# Mutating a nanobody against a cytokinin phosphoribohydrolase

The starting design is a nanobody of 124 residues, and the model finds no convincing way to seat it on its target, cytokinin riboside 5'-monophosphate phosphoribohydrolase from Actinomycetes. All structures and binding outcomes here are computed, not measured.

Target sequence: MSADQPAICVYCASGPVDEEYLRLAVDLGTGLAQAGLSLVSGGGNISMMGSIARATRSAGGRTIGVIPEHLMAKEVADLDADELIVTDTMRERKRLMEELSDGFVTLPGGIGTLEEFFETWTGGYLGEHDKPVVIVNLDGFYDPLLDWLRVLQTRGFVSEYALDRLIVVETAADAIAQLTRR

Starting nanobody: QVQLVESGGGLVQAGGSLRLSCAASGRTSSLLTMGWFRQAPGKEREFVAAINLIRGDTYYADSVKGRFTISRDNAKNTVYLQMNSLKPEDTAVYYCAAGRVLLKNRPDTRFDYWGQGTQVTVSS

Here is the predicted structure of the unmutated complex.
């Protein structure tokens, strides 16, 4: 790594979404750059993933994209990234995004976003890393998921320790505040 | 898997020219960058030139700027290094390299695949 800045991995949607989610992505990208944090993304140039990358660069921040070969056309690879890495598989993509990053933020998204979230959250509470894991619950987007996780806790499948490792916020600004605290 | 095969090396007098070719085969669709490195006897391998296979941007080491030109023929999955005004200091084994990493505005040398090398000897 030649850059001295901490890097933040952001998981988010790559398909069509409503404007409020695109605005959240823009706010987070702008906030990352203004806080001196580099962006690590899935390397796509559309939807939230594209919006956050463009916003980060527009605010003077550095962007790193990691995209598997088979998704380059579908997600429209972000050729304007300061670094774009093509991987052979989704597993390699996820591994590199984690390795390159000092913290994780999950925005609203679908199955791929949640898969990535659970992998990094699990890695955290199992002690594979000690990086912050943040989820942005915009207007209650993740309330059903968070409620179900609490049910899993009461039934003994999810520990209190695991839930304490998850940082839940409601805004991009709050996510940035959590990533810059000591 | 990607295989890289260099050709075009040889012996040339100072001030002369050579054109190196590197043909890529195999799973070439994942490649974002191709380039050339060289290694003289007793020295570390050094960067010479690179080309972005998507946008066509080129990058050169300071020691070869103005004398060497890298280019690509997309239809043939081949890159070329045109070497003009050759000096004895250019004598080296030249290696083709290819990578899955695209670096904006930087000639970083993160390459996944390497050719066998071709000898270039520049006599005084």
């Amino acid at each position: 790594m030649s850059a001295d800045q901490p890097a933040i991995c952001v998981y988010c949607a790559s398909g069509p979404v409503d404007e409020e989610y695109l605005r959240l992505a823009v706010d987070l990208g702008t906030g990352l750059a203004q806080a001196g944090l580099s962006l690590v993304s899935g390397g796509g140039n559309i939807s939230m993933m594209g919006s956050i990358a463009r916003a980060t660069r527009s605010a003077g921040g550095r962007t790193i994209g990691v995209i598997p070969e088979h998704l380059m056309a579908k997600e429209v690879a972000d050729l304007d990234a300061d670094e774009l890495i093509v991987t052979d598989t989704m597993r390699e993509r996820k591994r590199l995004m984690e390795e390159l990053s000092d913290g994780f933020v999950t925005l609203p998204g679908g199955i791929g976003t949640l898969e990535e979230f659970f992998e990094t959250w699990t890695g955290g509470y199992l002690g594979e890393h000690d990086k912050p894991v943040v989820i942005v619950n915009l207007d209650g987007f993740y309330d059903p998921l968070l409620d179900w996780l609490r049910v899993l806790q009461t039934r003994g499948f999810v520990s209190e320790y695991a839930l304490d490792r998850l940082i839940v916020v409601e805004t991009a600004a709050d996510a940035i505040a959590q990533l810059t605290r000591r | 898997q990607v295989q890289l095969v260099e050709s075009g090396g040889g012996l040339v007098q100072a001030g002369g020219s050579l054109r190196l070719s590197c043909a890529a085969s195999g799973r070439t669709s994942s490649l974002l960058t191709m380039g050339w490195f060289r290694q003289a006897p007793g020295k570390e391998r050094e960067f010479v030139a690179a080309i972005n296979l998507i946008r066509g941007d080129t990058y050169y080491a300071d020691s070869v700027k103005g004398r060497f030109t890298i280019s690509r023929d997309n239809a043939k999955n081949t890159v070329y290094l045109q070497m003009n005004s050759l000096k004895p200091e250019d004598t080296a084994v030249y290696y083709c390299a290819a990578g899955r990493v695209l670096l904006k505005n930087r000639p970083d040398t993160r390459f996944d695949y390497w050719g066998q090398g071709t000898q270039v000897t520049v006599s005084s």

Residues are numbered sequentially along each chain, not by an antibody scheme. Mutations are always in the nanobody, whose binding loops are CDR1, CDR2 and CDR3. Each mutant is made from the incumbent, the best design so far, and compared with it.

## L102V and R110E

How does the L102V/R110E mutant bind compared with the starting design?

Prediction: It binds more weakly.

Both mutations lie in CDR3, where one shortens a hydrophobic side chain and the other reverses a positive charge. Neither design has a reliable pose, so contacts cannot explain the decline. The starting design remains the incumbent.

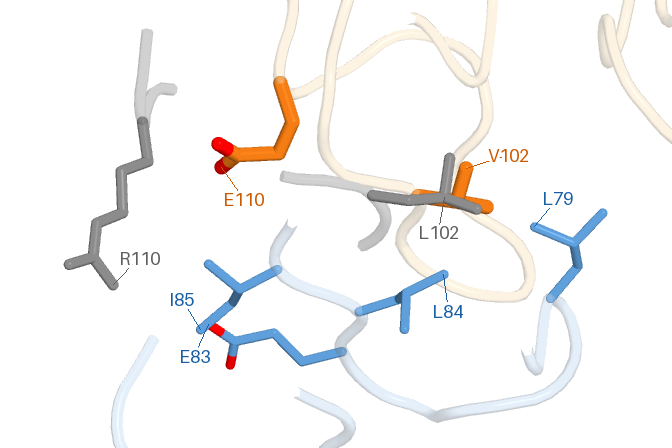
L102V and R110E near target L79, E83, L84 and I85, with old side chains in gray, new ones in orange and target residues in blue. Each close-up shows one of several predicted models, with close polar atoms joined by dashes; the discussion ignores those that don't recur across predictions.

## L32Y and I54V

Would the L32Y/I54V mutant bind better or worse than the incumbent?

Prediction: Worse.

CDR1 gains a bulky aromatic ring, while CDR2 loses a methyl group. The nanobody still has no settled position on the target, leaving the cause unclear, and both mutations are dropped.

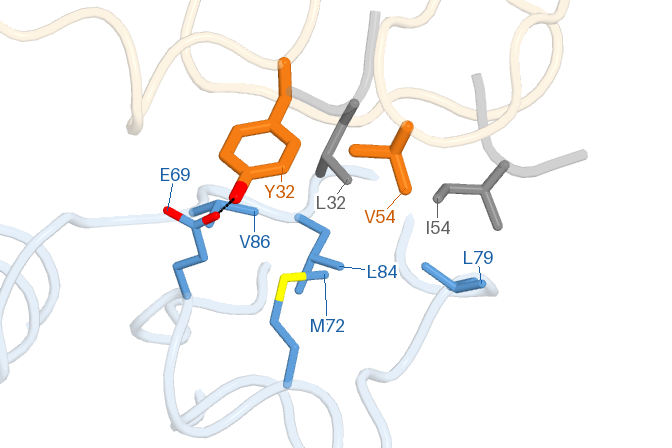
L32Y and I54V with target E69, M72, L79, L84 and V86.

## R100G

Can I order R100G without worrying about losing binding?

Prediction: No, binding likely drops.

Glycine removes a long, positive side chain from CDR3 and loosens the backbone. Either could matter, but with no trustworthy pose before or after, no lost contact can be named. R100 stays.

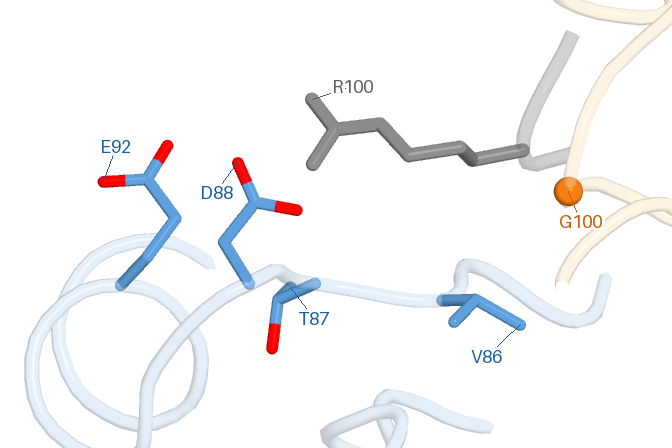
R100G with target V86, T87, D88 and E92.

## S30G

Does S30G leave binding unchanged?

Prediction: No, binding goes up sharply.

A confident pose appears where there was none. Yet G30, in CDR1, only grazes target helix residue E69 and strand residue V86, too little to explain the gain. Glycine can adopt backbone angles that other residues resist, so it may let the loop settle and its neighbours engage. This mutant becomes the incumbent.

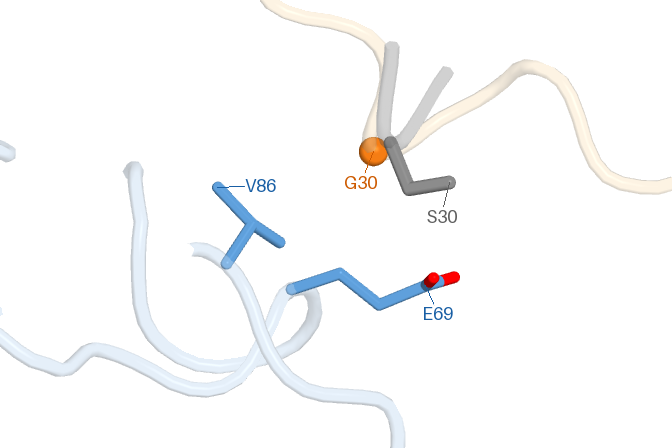
S30G with target E69 and V86.

## R55N and K104E

In brief, what is the effect of R55N with K104E on binding?

Prediction: Strongly negative.

In the incumbent, R55 of CDR2 rests against target L79 and forms a salt bridge with target D80. K104 of CDR3 hydrogen-bonds to the backbone of that same aspartate, and both packs against target D82 and pairs with its backbone.

The mutant has no dependable pose. Removing one positive charge and reversing another probably suits this acidic target loop poorly, though the blame cannot be divided between them. Neither is kept.

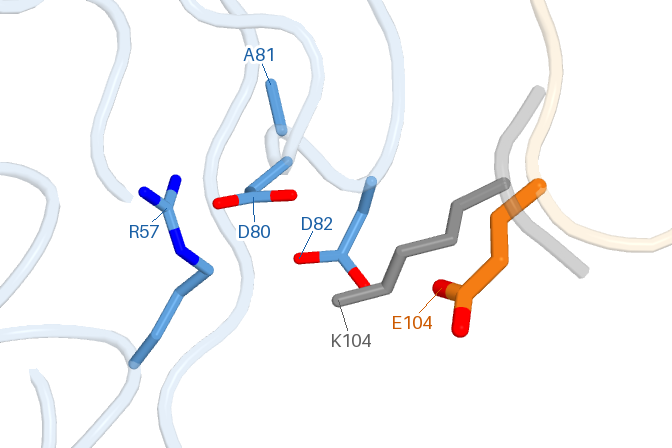
K104E with target R57, D80, A81 and D82.

## L102F

Imagine a nanobody that differs from the incumbent only by L102F. How would its affinity compare?

Prediction: Its affinity is lower.

L102 in CDR3 makes a backbone-to-backbone hydrogen bond with L84 on the target's strand, and phenylalanine preserves it. However, nanobody R100 loses a hydrogen bond to the backbone of target V86. The larger ring may nudge CDR3 out of its best alignment, so that the cost appears two residues away. Leucine is retained.

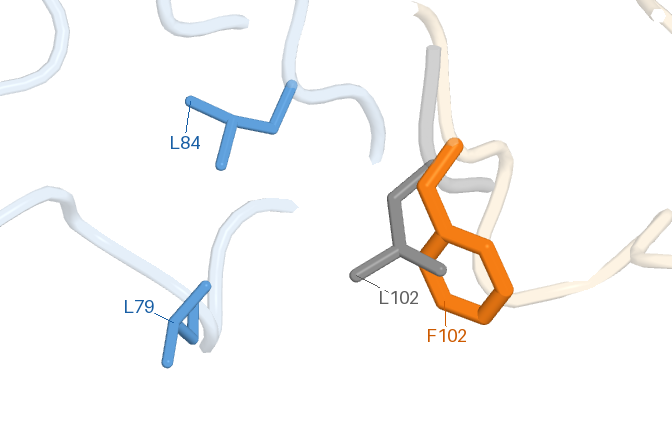
L102F with target L79 and L84.

## R55F and L102R

How does the R55F/L102R mutant bind compared with the incumbent?

Prediction: It binds far more weakly.

The model can no longer place the nanobody with confidence. Phenylalanine at 55 could in principle pack on target L79, but cannot replace arginine's salt bridge to target D80. Arginine at 102 puts a long, charged side chain where leucine's backbone pairs with target L84. Either might unseat the nanobody, and both are discarded.

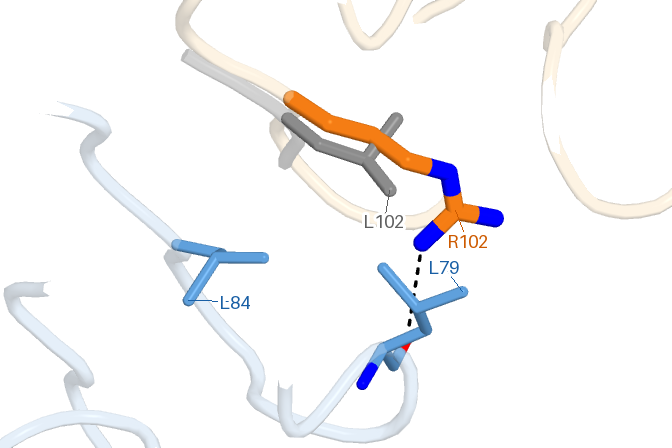
L102R with target L79 and L84.

## L32H

Would the L32H mutant bind better or worse than the incumbent?

Prediction: Much worse.

L32 in CDR1 lies against L84 and V86, which form a hydrophobic patch on the target's strand. With histidine, no reliable pose remains. A flat, polar ring is probably a poor substitute for leucine on this surface, and because the mutation comes alone, the loss traces to this position. L32 stays.

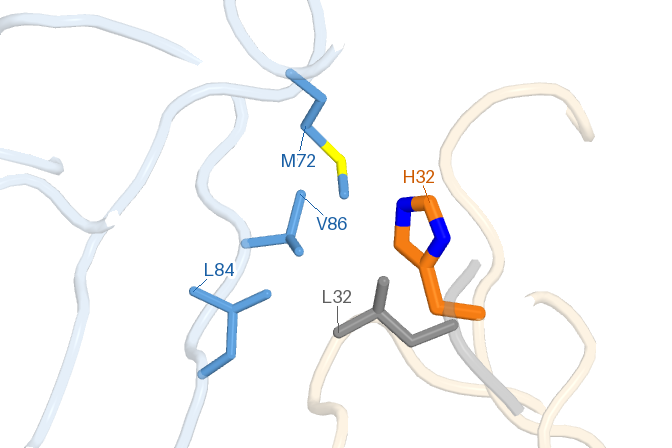
L32H with target M72, L84 and V86.

## S29D and G30Y

Can I order S29D with G30Y without worrying about losing binding?

Prediction: No, binding likely falls steeply.

In the incumbent's CDR1, S29 hydrogen-bonds to target E69, while G30 brushes target E69 and V86. The mutant loses its defined pose. Aspartate may be repelled by the glutamate, and tyrosine gives up glycine's backbone freedom while adding bulk. These effects cannot be separated, and the incumbent stands.

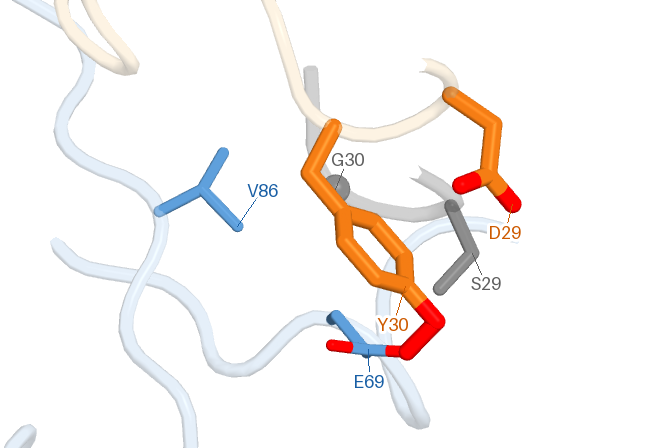
G30Y and S29D with target E69 and V86.

## M34S

Does M34S leave binding unchanged?

Prediction: No, binding goes up.

Neither methionine nor serine at this CDR1 position makes lasting contact with the target. Elsewhere, nanobody K104 gains a salt bridge with target D82. Position 34 typically faces into the nanobody's fold, so a smaller side chain may shift how the loops sit, although the contacts do not show how. M34S joins S30G in the incumbent.

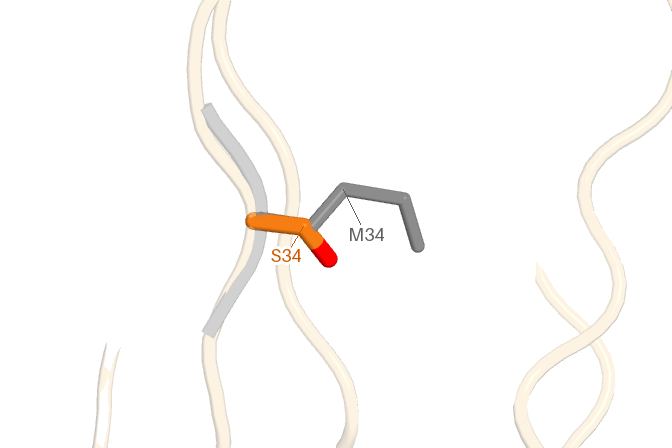
M34S, with no target residue close enough to be drawn.

## R27K and L102N

What is the effect of R27K with L102N on binding?

Prediction: Negative.

R27 in CDR1 forms a salt bridge with target E69, whereas lysine only skims target E69 and D88. The charge is the same, so arginine's reach and broad, branched tip may be what count. N102 keeps the backbone bond to target L84. The lost salt bridge is a plausible cause, but asparagine's polarity could contribute, and neither mutation is adopted.

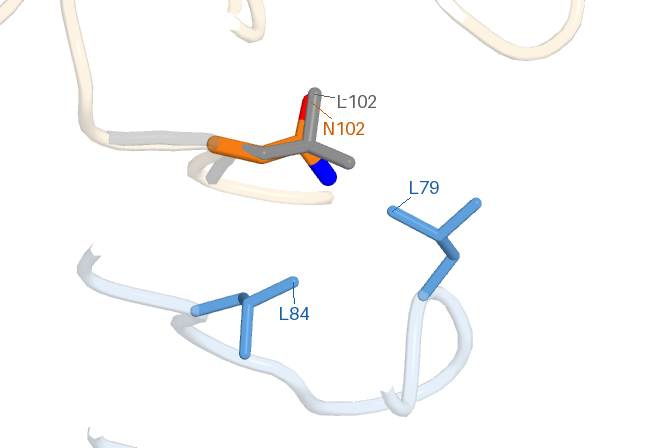
L102N with target L79 and L84.

## S29T and L102F

Imagine a nanobody that differs from the incumbent only by S29T and L102F. How would its affinity compare?

Prediction: Its affinity is lower.

Threonine retains serine's hydrogen bond to target E69, and F102 retains the backbone bond to target L84, so these contacts do not account for the drop. L102F was unfavorable alone in an earlier incumbent, making it the likelier cause, but S29T is not cleared. Both are set aside.

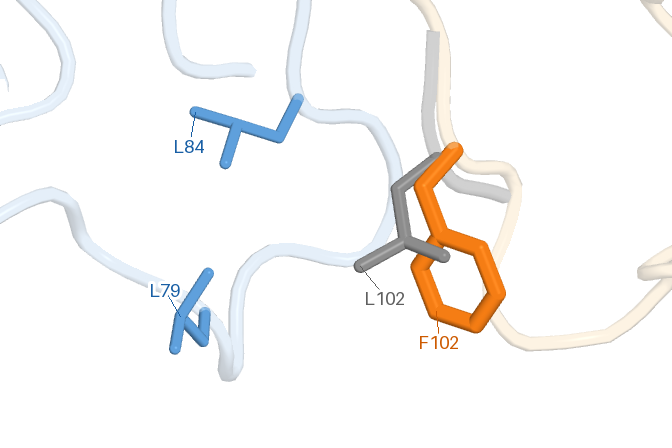
L102F with target L79 and L84.

## G30K and I54P

How does the G30K/I54P mutant bind compared with the incumbent?

Prediction: It binds more weakly.

G30 only lightly touches target E69, M72 and V86. Lysine packs against E69 and V86 and adds a salt bridge to target D88. In CDR2, proline rests on target L79 as isoleucine does, and nanobody V101 gains packing on target E83.

The losses lie elsewhere. Nanobody R55 no longer packs on target L79, and K104 gives up its hydrogen bond to the target's D80 backbone and its salt bridge with D82. Gains at one end of the site seem to be outweighed at the other, and the pair is rejected.

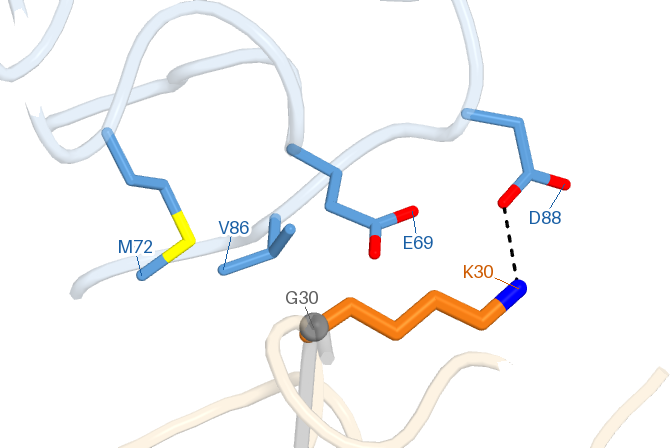
G30K with target E69, M72, V86 and D88.

## I54P and L103V

Would the I54P/L103V mutant bind better or worse than the incumbent?

Prediction: Better.

P54 keeps the packing on target L79, and V103 in CDR3 keeps leucine's packing on target E83. Nanobody V101 again gains contact with E83, this time without the losses at R55 and K104.

Proline may stiffen CDR2, and valine favors the extended backbone that suits pairing with a strand. Neither is tested alone, so neither can claim the gain, though the result points toward G30K as the previous mutant's liability. Both mutations enter the incumbent.

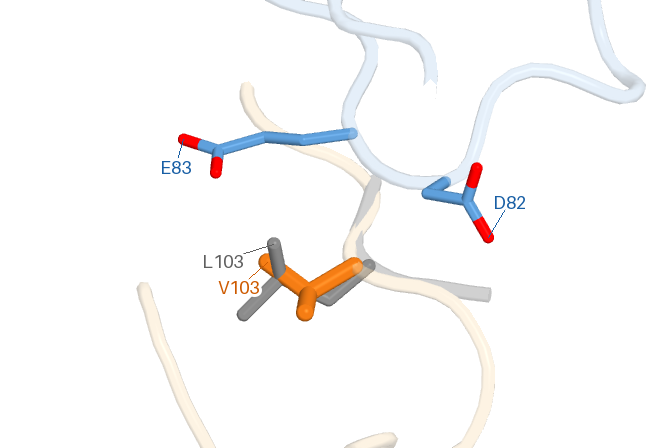
L103V with target D82 and E83.

## S29N and R100D

Can I order S29N with R100D without worrying about losing binding?

Prediction: No, binding likely drops.

Asparagine at 29 lies against target E69 but lacks serine's hydrogen bond. Aspartate at 100 keeps the backbone pairing with target V86, yet loses arginine's further hydrogen bond and packing there, along with its salt bridge to target D88. It also brings a negative charge toward that aspartate. New packing of nanobody R27 on D88 apparently cannot compensate, and neither mutation is kept.

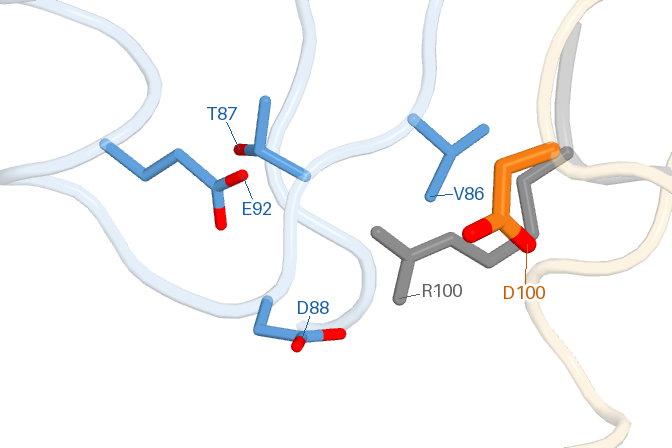
R100D with target V86, T87, D88 and E92.

## What the predictions favor

The best design overall carries S30G, M34S, I54P and L103V. It has a confidently modelled interface and is predicted to bind far better than the starting design.

Final nanobody: QVQLVESGGGLVQAGGSLRLSCAASGRTSGLLTSGWFRQAPGKEREFVAAINLPRGDTYYADSVKGRFTISRDNAKNTVYLQMNSLKPEDTAVYYCAAGRVLVKNRPDTRFDYWGQGTQVTVSS

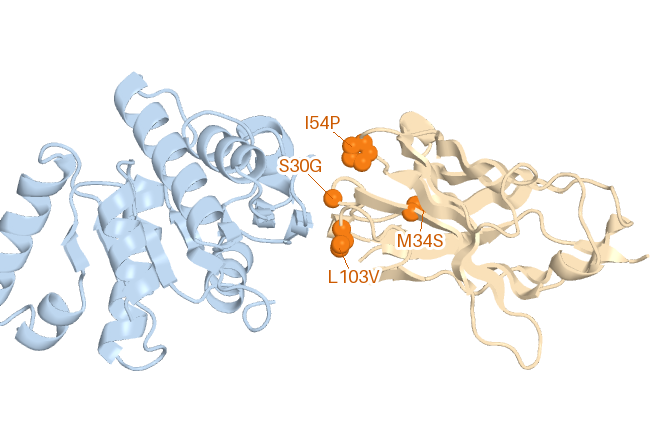
The whole final complex, with the target in pale blue, the nanobody in pale orange and side chains that differ from the start as orange spheres.

The predictions favor a CDR3 that runs along the target's strand and adjoining loop, with the backbones of R100, L102 and K104 bonding to target V86, L84 and D82. Modest aliphatic side chains suit this stretch: V101 packs on target E83 and I85, V103 packs on E83, and every mutant that replaces L102 fares worse. Beside it, nanobody L32 covers target L84 and V86, while P54 and R55 cover target L79.

Around that core, the acidic target appears to want positive partners. Nanobody R27 pairs with target E69 and D88, R55 with D80, R100 with D88, and R110 with E83. In CDR1, the favored residues are serine at 29 to hydrogen-bond with target E69, glycine at 30, and serine at 34 away from the interface.

The predictions argue against histidine at 32, phenylalanine at 102 and giving up glycine at 30. Mostly on the evidence of paired mutations, they also discourage removing the positive side chains or placing acids opposite the target's own. An added salt bridge is no assurance of better predicted binding when contacts elsewhere are lost.